# Designing a Minibinder for High Mobility Group B Protein 2

The target is high mobility group B protein 2 from the obscura subgroup.

Target sequence, possibly a single domain: MIHSRAINPYFVFLDQFRDNLKKRNIQNIKPTVVAKMCGQKWREMSKAQKSVYIKKAKENRDSRDSAGKFE

Starting binder sequence: SKEFLREILRKLEEFLENPGLVDDFIEFLEENGYDLDYDDLDIIDYISAAIVMYKEAIEEGDEEAKENALDALEEMRERLERLLA

All structures and binding effects here are predicted by computation, not measured in a laboratory.

## Around the target's Tyr10 and Phe11

Problem 1. How does changing the binder's glutamate 75 to tryptophan fare against the parent, meaning the best design so far?

Solution. It is predicted to fare worse. Glu75, on helix 4, rests against the target's Ile7. Tryptophan keeps that contact and also reaches the target's Phe11, so the contacts do not explain the loss.

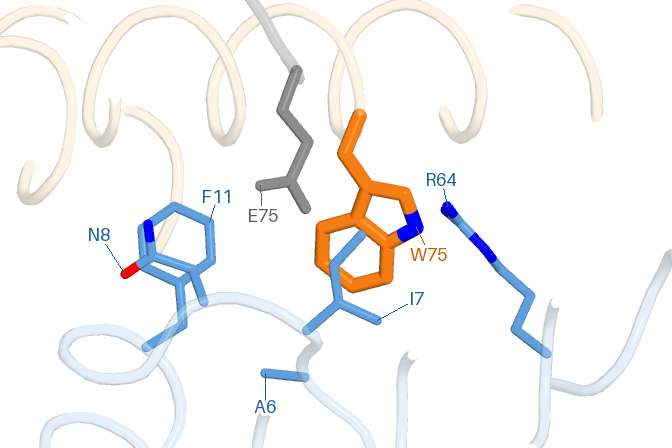
Glutamate 75 to tryptophan, with the old side chain gray, the new one orange and target residues, including Ile7 and Phe11, blue. Throughout, dashed lines are the polar contacts of just the one model drawn; the text counts only contacts that most of the models share.

Problem 2. Say we change the binder's methionine 53 to tyrosine. Gain, loss, or no real change?

Solution. A predicted loss. Met53, on helix 3, touches the target's Tyr10, and tyrosine adds Trp42. The binder's Asp42 gains a salt bridge to the target's Arg18, but its Ala49 loses contact with Tyr10. The rigid ring may disturb the helix's fit.

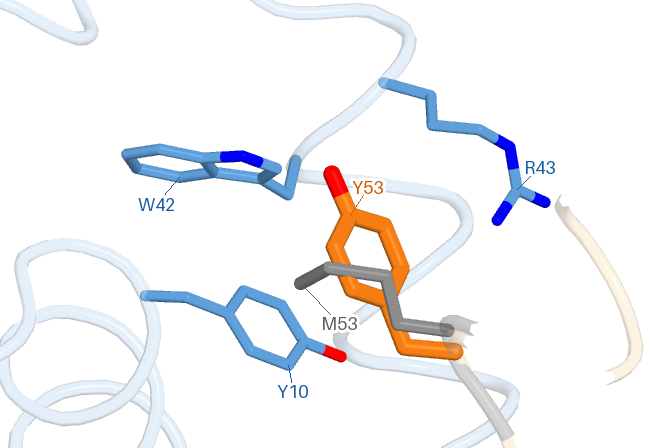
Methionine 53 to tyrosine, beside the target's Tyr10, Trp42 and Arg43.

## Helix 1 and the face of helix 3

Problem 3. Does changing the binder's phenylalanine 4 to leucine leave less affinity than the parent has?

Solution. No, predicted affinity is about the same. Neither side chain at this helix 1 position makes lasting contact with the target.

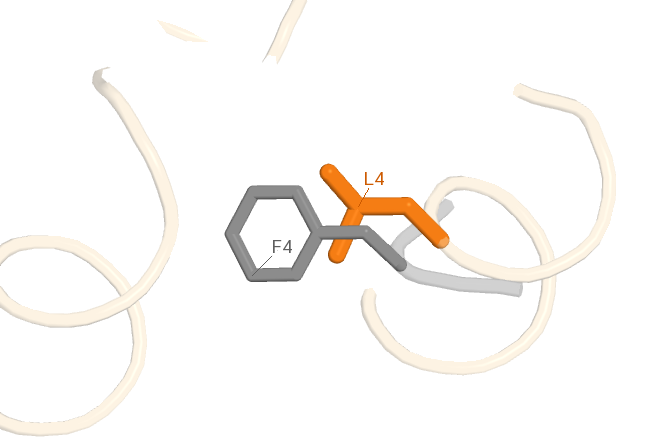
Phenylalanine 4 to leucine, with no target residue near enough to draw.

Problem 4. Following the substitution of tyrosine 46 to phenylalanine, how does the binder compare with the parent?

Solution. It is predicted to bind far worse. Tyr46, on helix 3, lies against the target's Phe11, Leu14 and Asp15 and hydrogen bonds to Asp15. The variant cannot be placed reliably on the target. Only a hydroxyl is removed, which suggests that the bond to Asp15 matters.

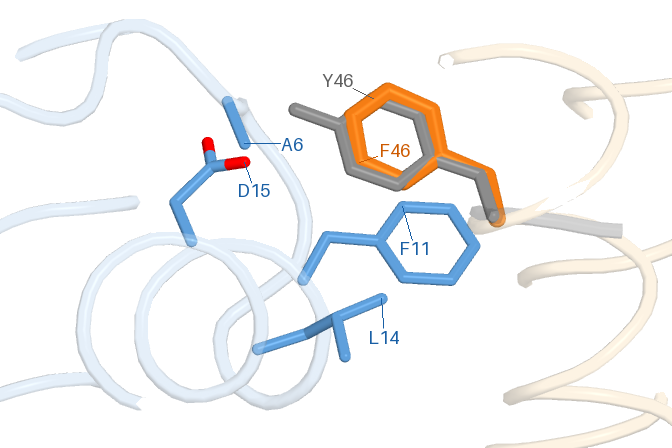
Tyrosine 46 to phenylalanine, near the target's Phe11, Leu14 and Asp15.

Problem 5. What is the expected effect of changing the binder's alanine 50 to valine?

Solution. It is expected to diminish binding greatly. Ala50, on helix 3, sits against the target's Phe11, and with valine no dependable bound arrangement emerges. There is probably too little room for a branched side chain.

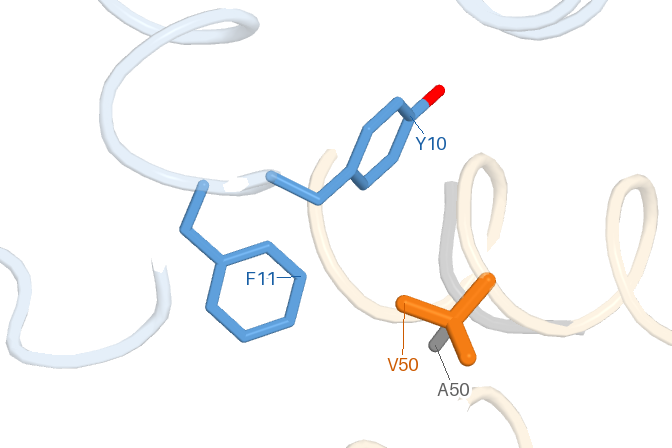
Alanine 50 to valine, beside the target's Tyr10 and Phe11.

Problem 6. How does the binder fare after changing isoleucine 44 to threonine?

Solution. About equally in the prediction, so the parent stays. This helix 3 position loses its contact with the target's Pro31, while the binder's Glu75 picks up Phe11. The isoleucine's packing seems dispensable.

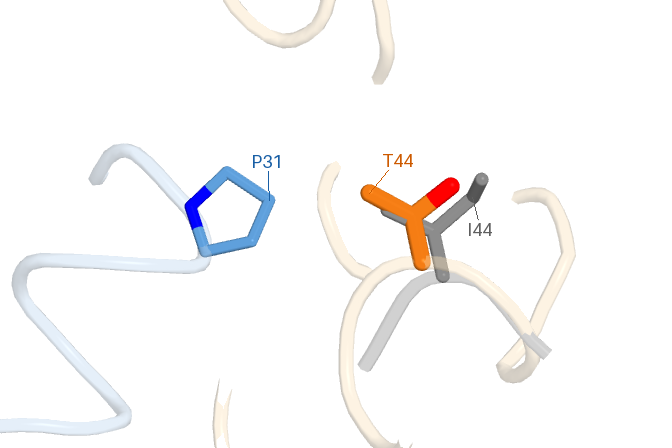
Isoleucine 44 to threonine, near the target's Pro31.

## Where helices 3 and 4 meet the target

Problem 7. Say we change the binder's alanine 49 to arginine and alanine 72 to isoleucine. Gain, loss, or no real change?

Solution. A large predicted loss. Ala49, on helix 3, touches the target's Tyr10, and Ala72, on helix 4, touches Phe11. The variant has no trustworthy modelled placement. Crowding is plausible, but neither substitution can be blamed alone.

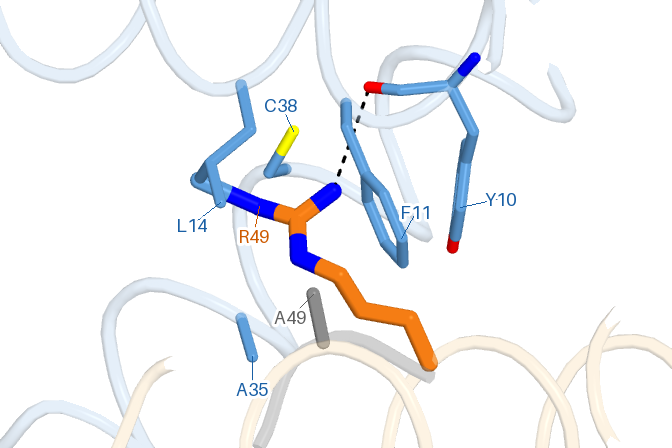
Alanine 49 to arginine, among the target's Tyr10, Phe11, Leu14, Ala35 and Cys38.

Problem 8. Does changing the binder's tyrosine 46 to lysine leave less affinity?

Solution. No, predicted affinity rises, and this variant becomes the parent. Lysine keeps contact with the target's Phe11 and replaces the hydrogen bond to Asp15 with a salt bridge. It gives up Leu14, which the binder's Ala49 now touches. Alongside the phenylalanine trial, this suggests that a polar partner for Asp15 matters more than a ring.

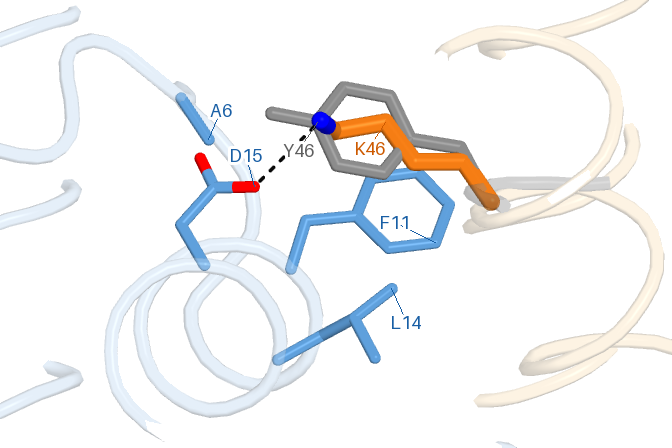
Tyrosine 46 to lysine, near the target's Phe11, Leu14 and Asp15.

Problem 9. Following the substitution of asparagine 68 to aspartate, how does the binder compare with the parent?

Solution. Its computed binding is worse. Asn68, on helix 4, has no persistent target contact, and aspartate only grazes the target's Asn8. The binder's Glu75 loses a hydrogen bond to Asn8, which may account for the decline.

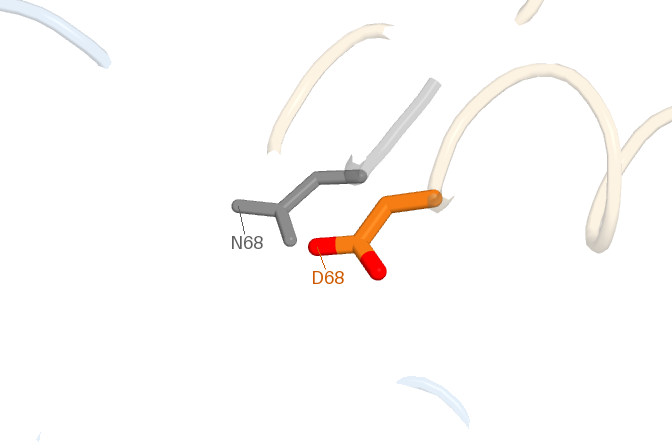
Asparagine 68 to aspartate, with no target residue close enough to show.

Problem 10. What is the expected effect of changing the binder's alanine 50 to histidine?

Solution. It is expected to diminish binding sharply. Alanine fits against the target's Phe11, whereas histidine leaves the complex without a convincing structure. As with valine, lack of space is the likely cause.

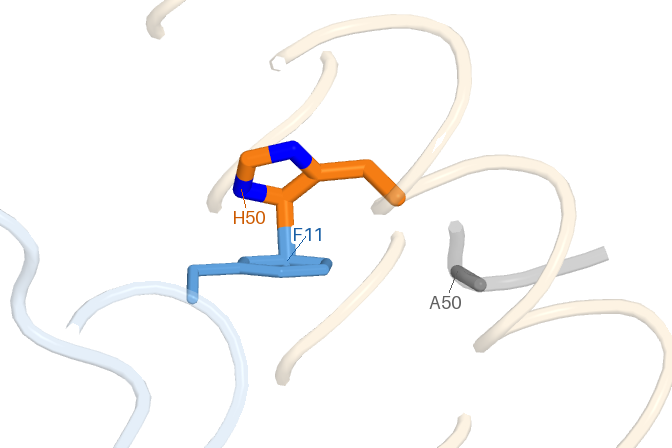
Alanine 50 to histidine, beside the target's Phe11.

Problem 11. How does the binder fare after changing methionine 53 to leucine?

Solution. It is predicted to fare better, and leucine is carried forward. In the parent, Met53 touches the target's Tyr10 and Trp42; leucine adds Gly39 and Arg43. The binder's Ala49 gains a backbone hydrogen bond to Tyr10 and its Asn68 bonds to Trp42, although its Glu60 loses a salt bridge to Arg43. Compact, nonpolar leucine may settle into this surface better than flexible methionine or bulky tyrosine.

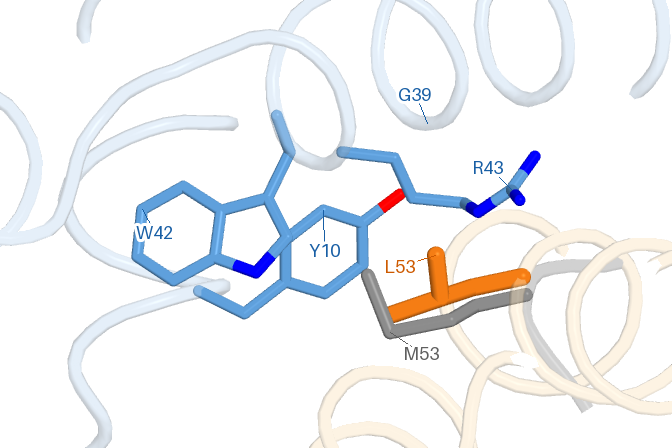
Methionine 53 to leucine, among the target's Tyr10, Gly39, Trp42 and Arg43.

## Along helix 4

Problem 12. Say we change the binder's alanine 72 to aspartate. Gain, loss, or no real change?

Solution. A large computed loss. Aspartate keeps alanine's contact with the target's Phe11 and adds a hydrogen bond to Asn8. Distant contacts shift: the binder's Glu30 trades its bond to Thr32 for links to Lys30 and Lys36, and its Ala49 loses the bond to Tyr10. Burying a charge against Phe11 probably costs more than the new bonds repay.

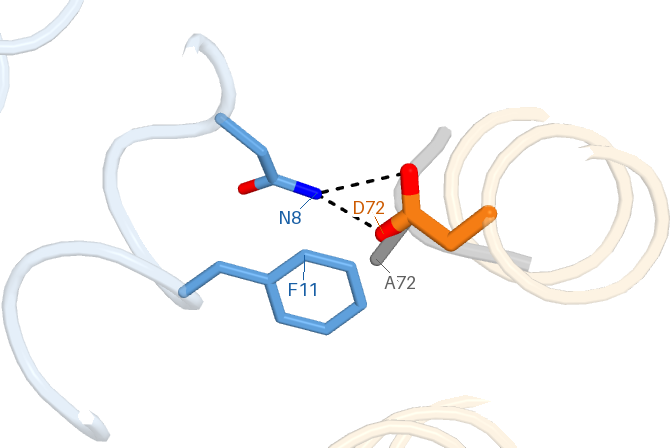
Alanine 72 to aspartate, beside the target's Asn8 and Phe11.

Problem 13. Does changing the binder's arginine 82 to asparagine leave less affinity?

Solution. No, modelled affinity is about the same, and the parent stays. Neither residue, near the end of helix 4, engages the target consistently.

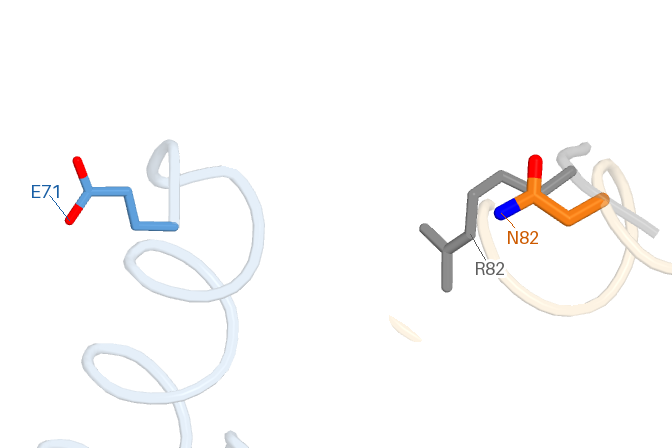
Arginine 82 to asparagine, with the target's Glu71.

Problem 14. Following the substitutions of asparagine 68 to glutamate and arginine 82 to tyrosine, how does the binder compare with the parent?

Solution. It is predicted to bind better, and both substitutions are kept. Glu68 preserves the hydrogen bond to the target's Trp42 and adds a salt bridge to Lys50, perhaps through a reach that aspartate lacks. Position 82 still makes no lasting contact. The binder's Asp42 pairs with the target's Arg18, while its Lys46 touches Leu14 and nears the like charge of Arg18. Glu68 looks the likelier contributor, but no trial isolates it.

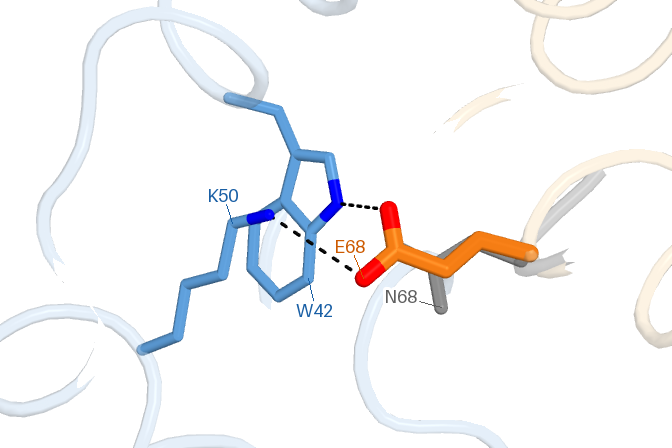
Asparagine 68 to glutamate, near the target's Trp42 and Lys50.

## Around the target's Arg18 and Pro31

Problem 15. What is the expected effect of changing the binder's aspartate 45 to methionine?

Solution. It is expected to have no real effect, so aspartate stays. Asp45, on helix 3, forms a salt bridge with the target's Arg18. Methionine instead lies against Leu14, Arg18, Pro31, Val34 and Ala35. The added packing may simply offset the lost charge pair.

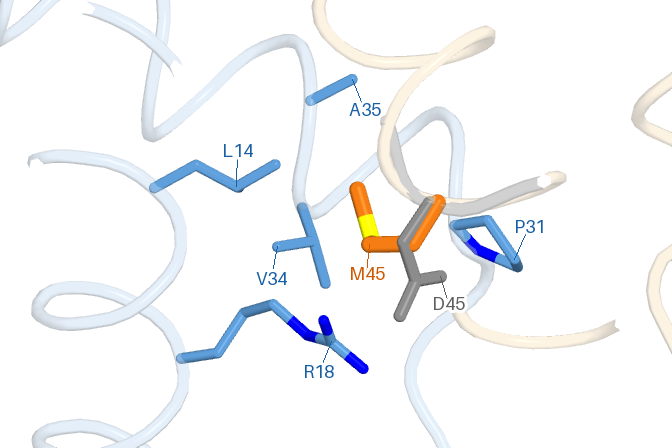
Aspartate 45 to methionine, among the target's Leu14, Arg18, Pro31, Val34 and Ala35.

Problem 16. How does the binder fare after changing glycine 33 to glutamate?

Solution. It is predicted to fare about equally, so glycine stays. Gly33, in a loop, has no stable target contact. Glutamate touches the target's Lys30, Pro31 and Thr32, hydrogen bonding to Thr32. However, the binder's Glu30 loses its own bond to Thr32, and its Asp42 loses the salt bridge to Arg18, so gains and losses appear to cancel.

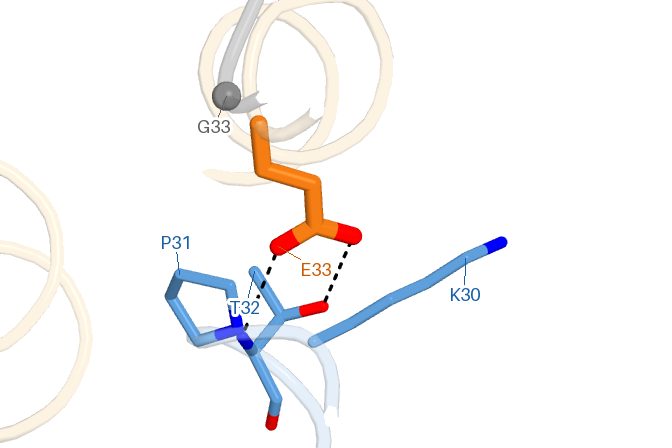
Glycine 33 to glutamate, beside the target's Lys30, Pro31 and Thr32.

## The whole interface

The best design comes from trial 14 and is predicted to bind far better than the start. It carries tyrosine 46 to lysine, methionine 53 to leucine, asparagine 68 to glutamate and arginine 82 to tyrosine.

Final binder sequence: SKEFLREILRKLEEFLENPGLVDDFIEFLEENGYDLDYDDLDIIDKISAAIVLYKEAIEEGDEEAKEEALDALEEMRERLEYLLA

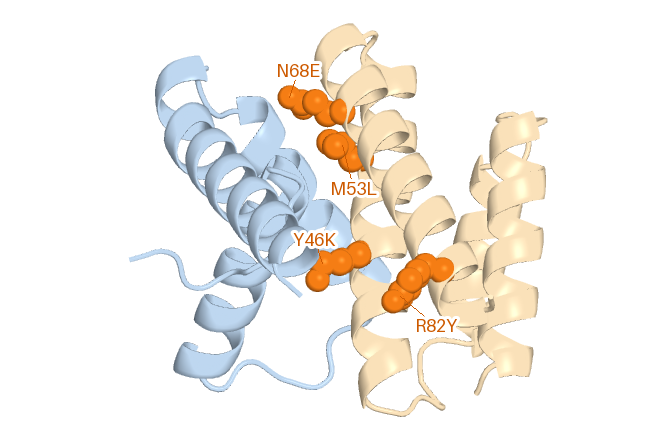
The final complex, with the target pale blue, the binder pale orange and side chains that differ from the start as orange spheres.

The predictions favor a binder whose helices 3 and 4 fit closely around the target's Tyr10 and Phe11. Binder position 50 does best with alanine, as may 49 and 72. Position 46 needs a partner for the target's Asp15, preferably lysine, and position 53 prefers compact, nonpolar leucine.

Around this core, the modelled interface pairs acidic binder residues with basic target residues: Asp42 and Asp45 with Arg18, Asp62 with Arg43, and Glu64 and Glu68 with Lys50. Binder positions 4, 33, 44, 45 and 82 tolerate the substitutions tried.

The predictions argue against extra bulk at 50, enlarging 49 and 72 together, aspartate at 68 or 72, phenylalanine at 46, tyrosine at 53 and tryptophan at 75. Added contacts alone do not assure better predicted binding, especially when they displace existing ones.